Client: The target is a cyclic nucleotide-binding domain-containing protein from Chloroflexota.

Target sequence: MLITVELVMLLKTVSIFAETPEDLLAEVAGLLEEEDVAAGTPIIRKGEHGDCMYIIASGEVRVHDGEHTITYLGERDVVGEMALLDAEPRNADVTASQDSVLLKLNQEAFYELLSRHPEVTRGILKVLARRLRAMTQHAD

Starting antibody Fv, numbered sequentially along each chain: VH: QVQLQQPGTDLVKPGASVKLSCKASGYLFSFHFIHWVKQRPGQGLEWIGNIRPLDDKINQNEKFKNKATLTVDKSSSTAYMHLSSLTSEDSAVYYCAIKDSRNSYWGQGTTLTVSS VL: DIVMTQSQKFMSTSVGDRVSVTCKASQNIGNNLAWYQQKPGQSPKALIYSASNRLSGVPDRFTGSGSGTDFTLTISDVQSEDLTEYFCEQGNWNSVTFGGGTKLEIK

Predicted structure:
Amino acid sequence: MLITVELVMLLKTVSIFAETPEDLLAEVAGLLEEEDVAAGTPIIRKGEHGDCMYIIASGEVRVHDGEHTITYLGERDVVGEMALLDAEPRNADVTASQDSVLLKLNQEAFYELLSRHPEVTRGILKVLARRLRAMTQHAD
Amino acid sequence: QVQLQQPGTDLVKPGASVKLSCKASGYLFSFHFIHWVKQRPGQGLEWIGNIRPLDDKINQNEKFKNKATLTVDKSSSTAYMHLSSLTSEDSAVYYCAIKDSRNSYWGQGTTLTVSS
Amino acid sequence: DIVMTQSQKFMSTSVGDRVSVTCKASQNIGNNLAWYQQKPGQSPKALIYSASNRLSGVPDRFTGSGSGTDFTLTISDVQSEDLTEYFCEQGNWNSVTFGGGTKLEIK
């Protein structure tokens, strides 16, 4: 189905899925919830418990701390990918700066997928291991 | 690169119908509204409406609700506008366009001539 | 429906002049306004988004200003290629309306 192909293409840009087989990304795509968000709408509030990730399918969001803008994220960018793995209080605000379509992946639904497909978990651990090695090589 | 390809011309008789096409490439087709815009010779631009392939959501200028029908074919990444009961008032250039947060991308337009 | 009015359909100017094209909205639209250039036989080209932000590749001589209901596109140091038509636009997903257009002509 064409939209599933586009969703898988977007999921391939999520770094924790870099080692996830493509056919299993189609399973992850089935968990995505599409949300229309008008410009100015808060999406993530600093300090709230975060248990989902967002992919920006179209539009733009502003990542900020109060009135201070940290950055803008657009099409194909990801917000909160680590919240899928370890839900902690959000460390920044995120507000739609333009009308946007967001793809939401809920942690609870994602954990249920992992229980059925340990290959996805193995791929994520491989990515995290690479990140950890890269950090220790550059920390000095 | 975003591209919207439209046929250059179409000639039709009054009272007939026509289906104008807009083939899209270079972006995620499902997630962007495709807009249709009319421009009669020497006149300004009129927004007809739009359609989003994701969910076939349509927003349409009330003036065109009984004139234009918007559809998409997701398998070919092509948007269509069907114009019915054509009159000389429908003779115009018809553009398709998409808009991101900052820019817009336009087809070259199809010149429709309704002539007896 | 929001009506966008460009009160001057034609404006005469010369190369090197400064010219201002105006656009008025029938109600407050904040900064939700874009400016377009259209040359004869071509599709429209975006110049300004969100009332005042110049798109990449648009020369510095084009400046957008205003908010609310009154908006202006100013062209400083007019070039011969600028002697064409300009229109404003408001809206996005739910509804889009255009100004009637203003054509810049050689004096």
């Amino acid at each position: 189905m064409l939209i599933t192909v586009e969703l898988v293409m977007l999921l391939k840009t999520v770094s924790i899925f870099a080692e996830t087989p493509e056919d299993l990304l189609a399973e992850v795509a089935g968990l995505l919830e599409e949300e229309d968000v008008a410009a100015g709408t808060p999406i993530i509030r600093k300090g709230e418990h975060g248990d989902c990730m967002y992919i920006i399918a179209s539009g733009e969001v502003r990542v900020h701390d109060g009135e201070h803008t940290i950055t803008y994220l657009g099409e194909r960018d990801v917000v909160g990918e680590m919240a899928l793995l370890d839900a902690e209080p959000r460390n920044a605000d995120v507000t739609a700066s333009q009308d946007s379509v967001l793809l939401k992946l809920n942690q609870e639904a994602f954990y249920e997928l992992l229980s059925r497909h340990p290959e996805v978990t193995r791929g994520i651990l491989k990515v995290l291991a690479r990140r950890l090695r890269a950090m220790t090589q550059h920390a000095d | 690169q975003v591209q919207l390809q439209q046929p250059g011309t179409d000639l039709v008789k009054p009272g007939a119908s026509v289906k104008l096409s807009c083939k899209a490439s270079g972006y995620l087709f499902s997630f962007h509204f495709i807009h249709w815009v009319k421009q009669r010779p020497g006149q300004g631009l009129e927004w007809i409406g739009n359609i989003r392939p994701l969910d076939d959501k349509i927003n349409q200028n009330e003036k065109f609700k009984n004139k234009a029908t918007l559809t998409v074919d997701k398998s070919s990444s092509t948007a269509y506008m069907h114009l019915s009961s054509l009159t000389s008032e429908d003779s115009a250039v018809y553009y398709c366009a998409i808009k991101d947060s900052r820019n817009s991308y336009w087809g070259q337009g199809t010149t429709l001539t309704v002539s007896s | 429906d929001i009506v966008m009015t460009q009160s001057q359909k034609f404006m005469s100017t010369s190369v090197g002049d400064r010219v201002s094209v105006t656009c008025k909205a029938s109600q407050n639209i904040g900064n939700n306004l874009a400016w377009y250039q259209q040359k004869p036989g071509q599709s429209p080209k975006a110049l300004i988004y969100s009332a005042s932000n110049r798109l990449s590749g648009v020369p510095d001589r084009f400046t957008g200003s205003g908010s609310g209901t009154d908006f202006t596109l100013t062209i400083s140091d007019v070039q011969s290629e600028d002697l064409t038509e300009y229109f404003c636009e408001q809206g996005n997903w739910n509804s889009v309306t255009f100004g009637g257009g203003t054509k810049l002509e050689i004096k």

Consultant: All structures and binding effects here are computed, not measured.

Client: The first trial is H:F31→L + H:S101→P, with H: and L: marking the binder's heavy and light chains and target residues unprefixed. H:F31 packs against L7, L10, A57 and L103, and its backbone hydrogen-bonds to S58. H:S101 grazes E60 and Q98. Is the predicted effect enhancing, neutral or detrimental?

Consultant: Strongly detrimental, with no reliable pose. Leucine may underfill the hydrophobic patch, or proline may distort CDR-H3. The starting design remains the running best.

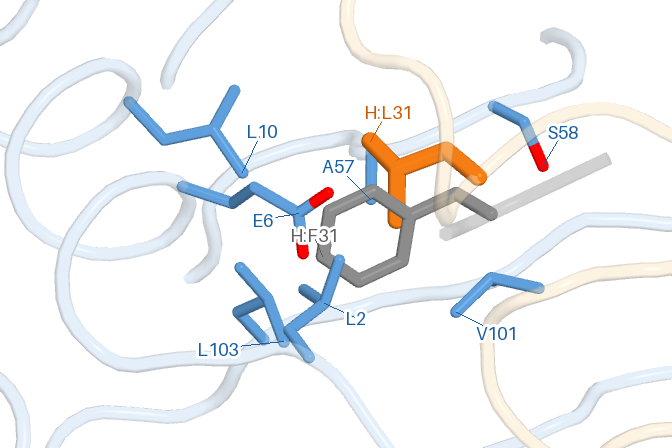
H:F31→L near L10, A57 and L103, with the old side chain gray, the new one orange and target residues blue. Only one of the repeated predictions is pictured each time, with dashes for its possible hydrogen bonds; the text goes by what most predictions agree on, which may be fewer bonds.

Client: H:L54 rests against E34. Rank H:L54→P against the running best: which is predicted to bind more strongly?

Consultant: The running best, by far. The variant finds no convincing placement, perhaps because proline restricts the CDR-H2 backbone and removes its amide hydrogen.

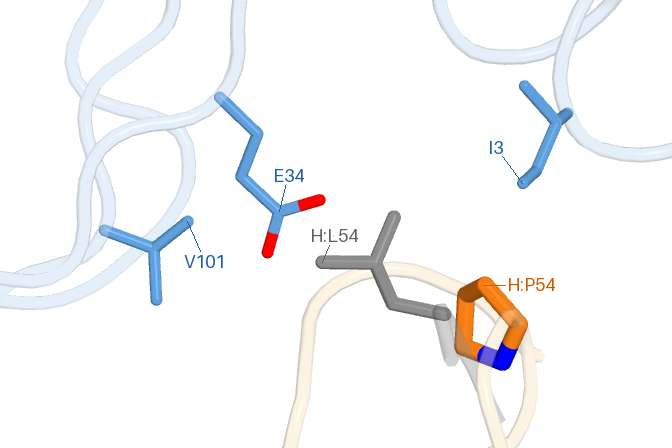
H:L54→P beside I3, E34 and V101.

Client: L:N92 only brushes D99. Does L:N92→R reduce predicted binding?

Consultant: Yes, sharply, leaving no trustworthy pose. The contacts don't explain why, but a nearby acid evidently doesn't guarantee that arginine fits.

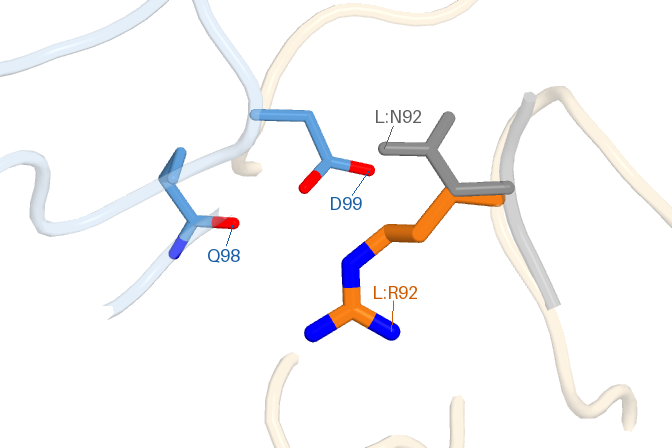
L:N92→R overlaid near Q98 and D99.

Client: L:N53 has no stable target contact. How would you classify L:N53→R?

Consultant: Enhancing, in the prediction. Arginine forms a salt bridge with E60 and packs against Y72, probably because it has the reach and charge that asparagine lacks. This becomes the running best.

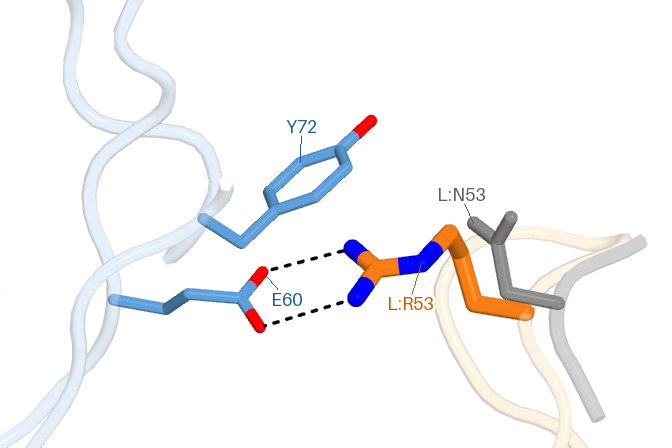
L:N53→R overlaid near E60 and Y72.

Client: L:R53→N + L:W93→F reverses that substitution and changes a tryptophan that lies against D36, D99, S100 and V101, with a backbone hydrogen bond to D99. How does it rank?

Consultant: The running best is predicted to bind far more strongly. Position L:53 loses E60 and Y72, and phenylalanine keeps only packing with D99. Both losses plausibly contribute.

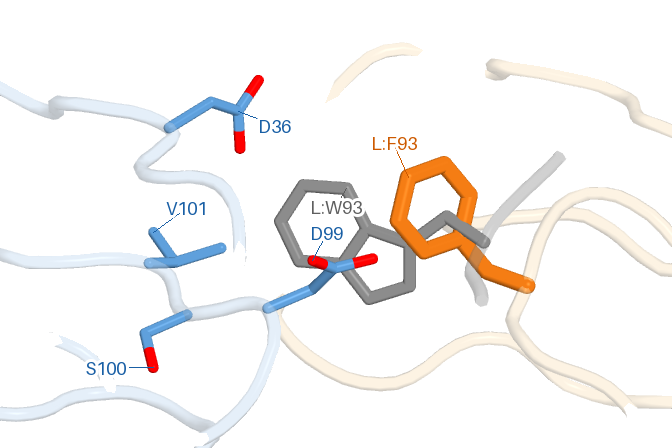
L:W93→F among D36, D99, S100 and V101.

Client: Does L:W93→F alone, from those same tryptophan contacts, reduce binding?

Consultant: Yes, it is predicted to, though less severely. Phenylalanine retains D36, S100 and the D99 contacts but loses V101, and extra packing by H:F31 doesn't compensate. Tryptophan's larger ring probably covers this surface better. The milder loss also supports keeping L:R53.

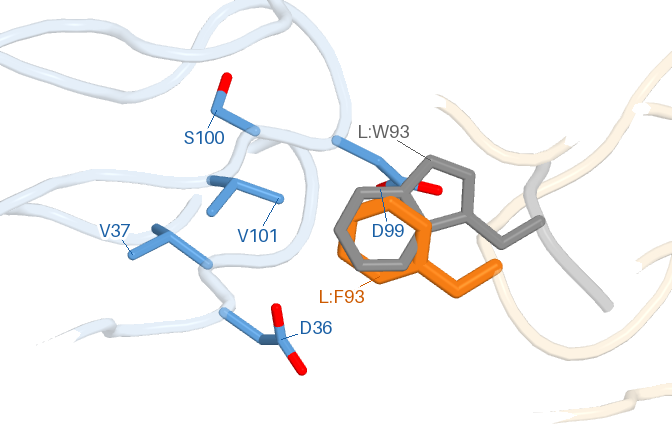
L:W93→F beside D36, D99, S100 and V101.

Client: H:Y27 skims R76, and H:S101 now sits against E60. Is H:Y27→L + H:S101→K enhancing, neutral or detrimental?

Consultant: Detrimental, as modelled. Leucine makes no lasting contact, and lysine settles against Q98 without pairing with E60. H:F31 gains packing with E6, while H:H32 loses it with S58. Lysine may be too long here, or the tyrosine may support CDR-H1.

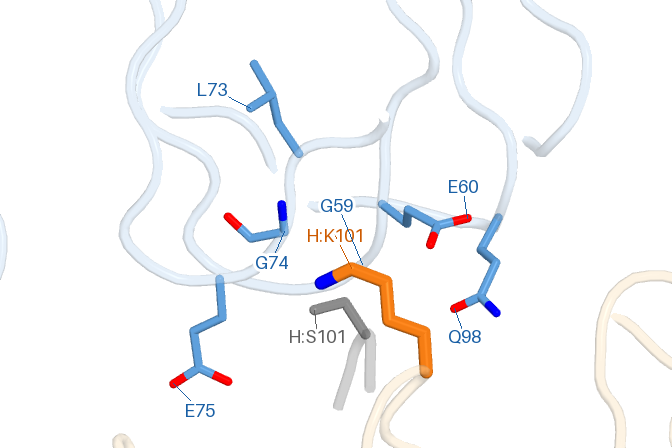
H:S101→K near E60, E75 and Q98.

Client: H:S101→N + L:W93→H replaces the serine against E60 and the tryptophan spanning D36 and D99 through V101. Which design looks stronger?

Consultant: The running best has the better predicted binding. Asparagine loses E60 and histidine keeps only packing with D99, although L:S50 gains a hydrogen bond to Q98. This again suggests that L:93 needs a large ring, but the asparagine may share the blame.

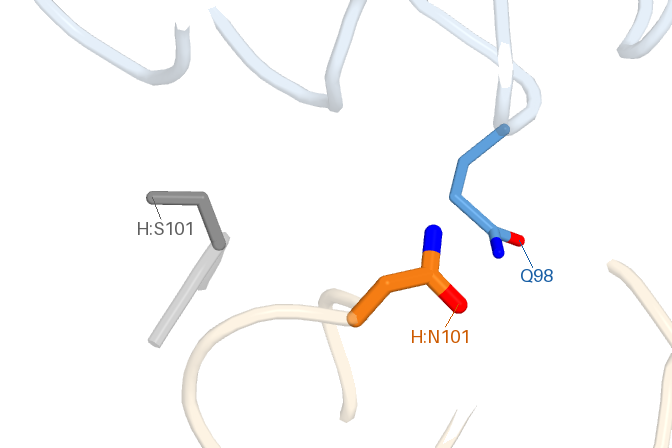
H:S101→N overlaid near Q98.

Client: The H:F29 backbone hydrogen-bonds to E6, while H:H32 packs against S58 and hydrogen-bonds to E75. Does H:F29→R + H:H32→M reduce binding?

Consultant: Yes, the predicted loss is large, and no dependable pose emerges. Methionine cannot reproduce histidine's hydrogen bond, and arginine may disrupt a loop that phenylalanine supports from within.

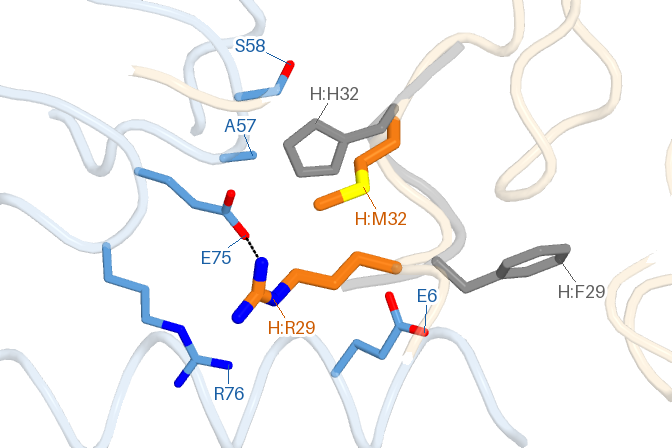
H:F29→R + H:H32→M near E6, S58 and E75.

Client: H:S30 hydrogen-bonds to E6 through backbone and side chain, and L:R53 engages E60 and Y72. How do you classify H:S30→N + L:R53→S?

Consultant: Strongly detrimental in the model, which cannot place the binder confidently. Serine cannot form the E60 salt bridge. The starting design docks without that bridge, however, so asparagine may also disturb the fit at E6.

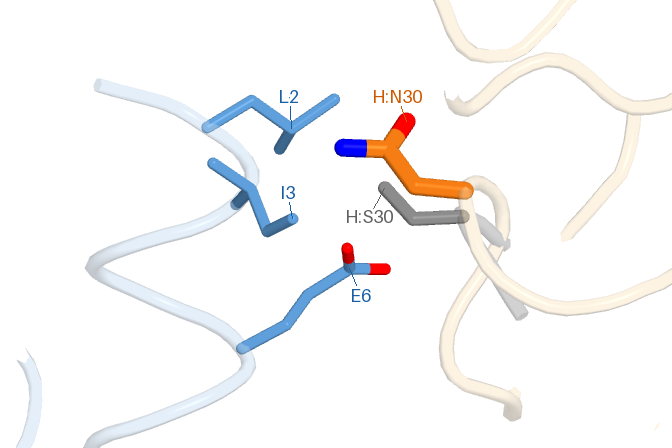
H:S30→N overlaid near L2, I3 and E6.

Client: H:G26 has no consistent target contact, and H:R52 forms a salt bridge with D36. How does H:G26→Y + H:R52→N rank?

Consultant: Far below the running best in predicted binding, without a credible pose. Asparagine gives up the charge that pairs with D36, and tyrosine may not suit a backbone shape that glycine allows.

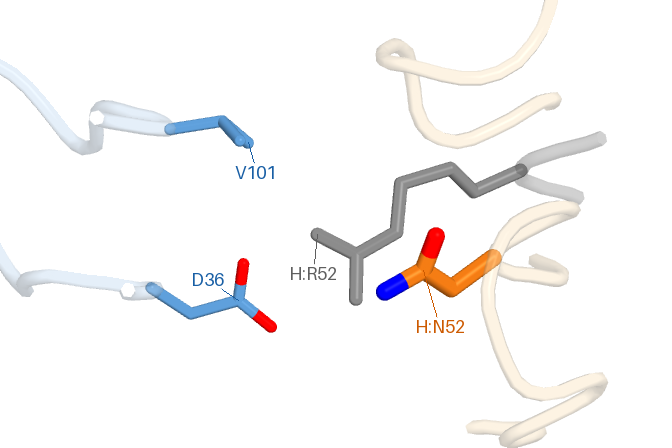
H:R52→N beside D36 and V101.

Client: H:S30 hydrogen-bonds to E6, and H:L54 now packs against I3 and E34. Does H:S30→H + H:L54→R reduce binding?

Consultant: No, it increases predicted binding. Histidine preserves the E6 bonds, packs against L2, I3 and E6, and hydrogen-bonds to the M1 backbone. Arginine keeps I3 and forms salt bridges with E34 and D36, its long stem and charged tip apparently suiting this mixed surface. H:L28 also gains contacts with A57, E75 and R76. Neither substitution can take sole credit, and both join the running best.

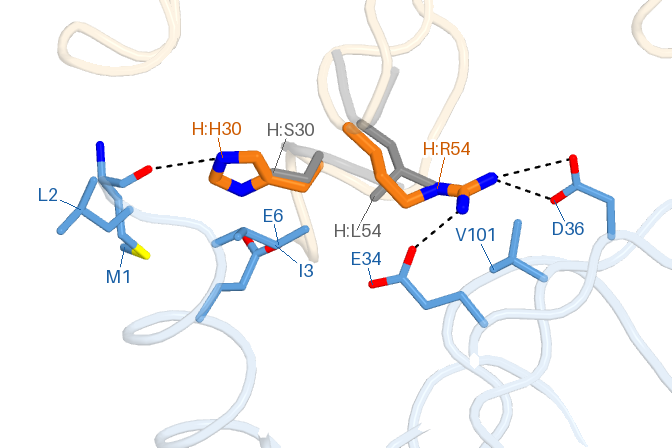
H:S30→H + H:L54→R near M1, I3, E6, E34 and D36.

Client: Framework residue L:Y49 hydrogen-bonds to E60. Is L:Y49→E enhancing, neutral or detrimental?

Consultant: Predicted to be about neutral. Glutamate loses E60 and merely grazes Q98, L:R53 loses Y72, and H:L28 loses E75. New E75 contacts from H:D100 and H:S101 may offset those losses. The running best keeps its tyrosine.

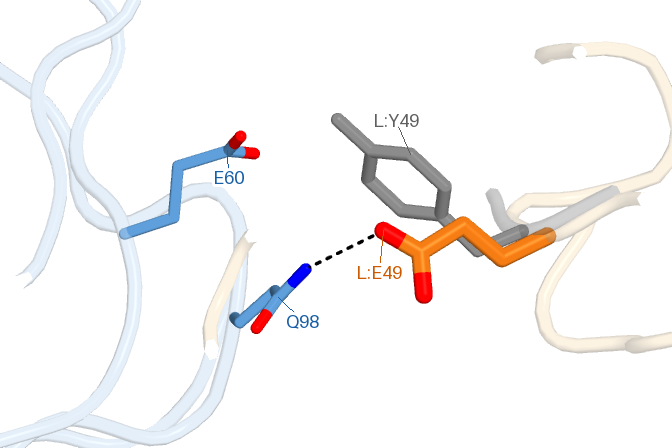
L:Y49→E near E60 and Q98.

Client: H:L28 packs against E6, L10, A57, E75 and R76, with a backbone hydrogen bond to E75. L:R53 holds E60 and Y72. Which ranks higher, H:L28→T + L:R53→N or the running best?

Consultant: The running best is expected to bind more strongly. Threonine retains only E6 and L10, asparagine loses hold of the target, and L:Y49 loses its E60 bond. H:D100 and H:S101 pick up E75, but that apparently cannot make up for the shorter side chains.

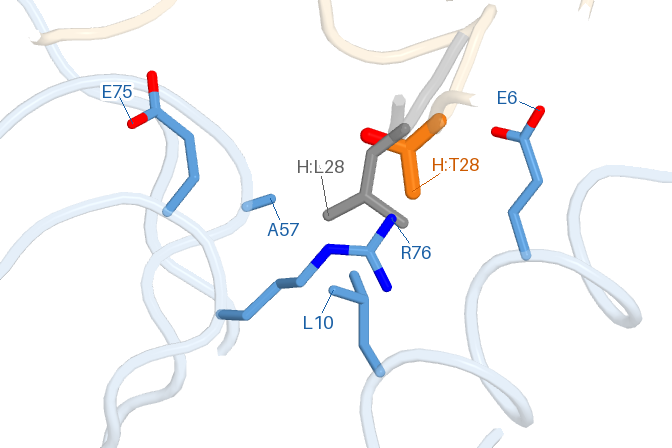
H:L28→T among E6, L10, A57, E75 and R76.

Client: H:S101 rests against E60, while H:S104 makes no regular target contact. Does H:S101→G + H:S104→N reduce binding?

Consultant: No, predicted binding improves. Glycine just brushes Q98, and asparagine stays off the target. The gains are next door: H:D100 packs against G59 and hydrogen-bonds to its backbone, and H:N103 hydrogen-bonds to E75. Glycine's flexibility may let CDR-H3 settle differently, though its effect isn't isolated. Both substitutions carry forward.

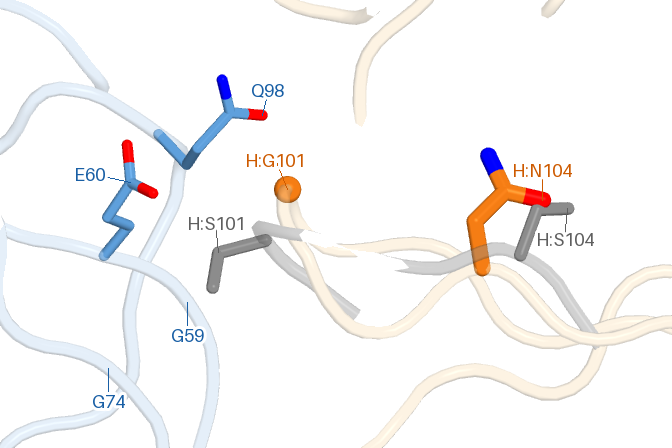
H:S101→G + H:S104→N near G59, E60 and Q98.

Client: H:Y27 lightly touches E6, E75 and R76, and H:R52 pairs with D36. What is your classification of H:Y27→D + H:R52→H?

Consultant: Strongly detrimental by prediction, with no secure pose. Aspartate brings negative charge near E6 and E75, while histidine, shorter and mostly uncharged, is probably a poor partner for D36.

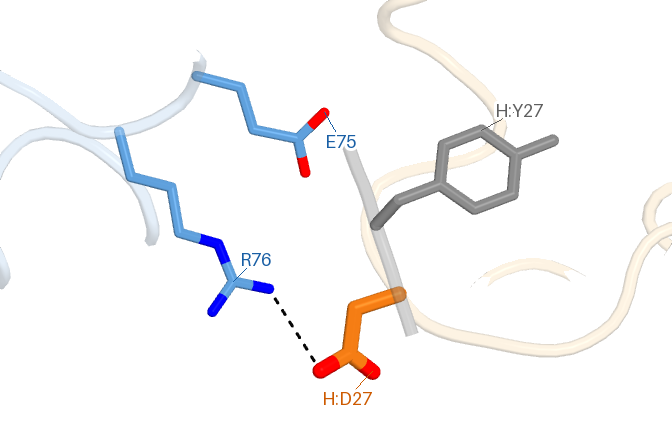
H:Y27→D near E75 and R76.

Client: H:Y27 has those same light contacts, and H:D100 packs against G59 and bonds to its backbone. How does H:Y27→H + H:D100→L rank?

Consultant: The running best is predicted to be far stronger. Histidine only skims M9 and R76. Leucine packs against S58 and G59 but loses the hydrogen bond. H:L28 loses A57 and its backbone bond to E75, and H:F29 loses its bond to E6, suggesting that CDR-H1 also shifts.

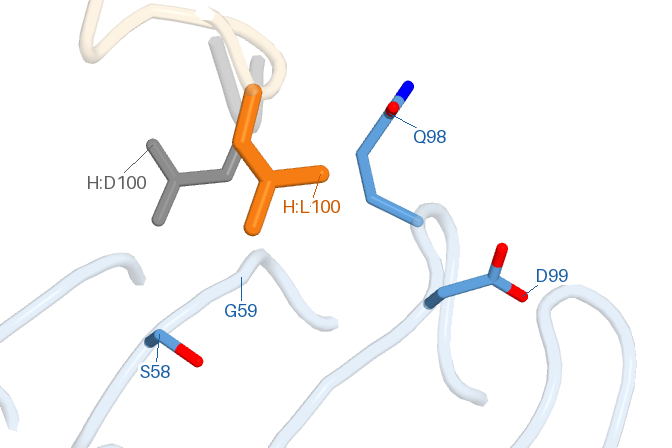
H:D100→L near S58, G59 and Q98.

Client: Which design is best overall?

Consultant: The one carrying H:S30→H + H:L54→R + H:S101→G + H:S104→N + L:N53→R. It has a confidently modelled interface and far better predicted binding than the start.

Final sequence: VH: QVQLQQPGTDLVKPGASVKLSCKASGYLFHFHFIHWVKQRPGQGLEWIGNIRPRDDKINQNEKFKNKATLTVDKSSSTAYMHLSSLTSEDSAVYYCAIKDGRNNYWGQGTTLTVSS VL: DIVMTQSQKFMSTSVGDRVSVTCKASQNIGNNLAWYQQKPGQSPKALIYSASRRLSGVPDRFTGSGSGTDFTLTISDVQSEDLTEYFCEQGNWNSVTFGGGTKLEIK

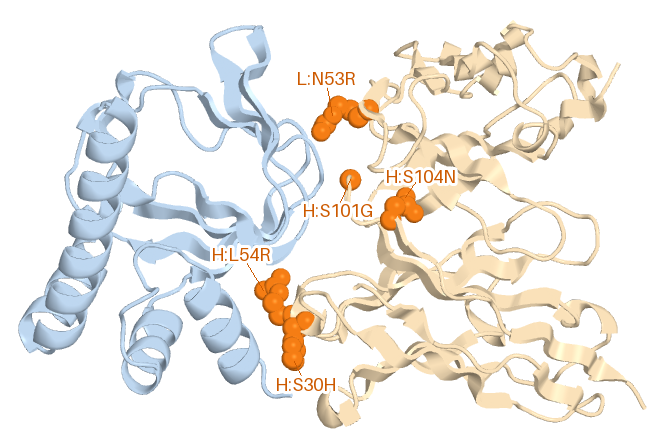
The whole final complex, with the target pale blue, the binder pale orange and side chains that differ from the start as orange spheres.

Client: What does this target want from a binder?

Consultant: The predictions favor arginines that reach its acids: H:R52 and H:R54 at D36 and E34, and L:R53 and H:R102 at E60. They favor hydrophobic bulk at H:L28, against L10 and A57, and at H:F31, against I3, L7, V101 and L103, with tryptophan at L:93 covering D99 through V101. Hydrogen bonds complete the fit, from H:F29 and H:H30 to E6, H:D100 to G59 and H:N103 to E75, with glycine at H:101 possibly helping that loop settle.

They disfavor proline at H:54, arginine at L:92 and smaller rings at L:93. Replacing H:Y27 or H:R52, or shrinking H:L28 or H:F31, also looks risky, though that evidence comes only from paired substitutions. Added positive charge appears useful only where the side chain fits and can reach an acidic partner.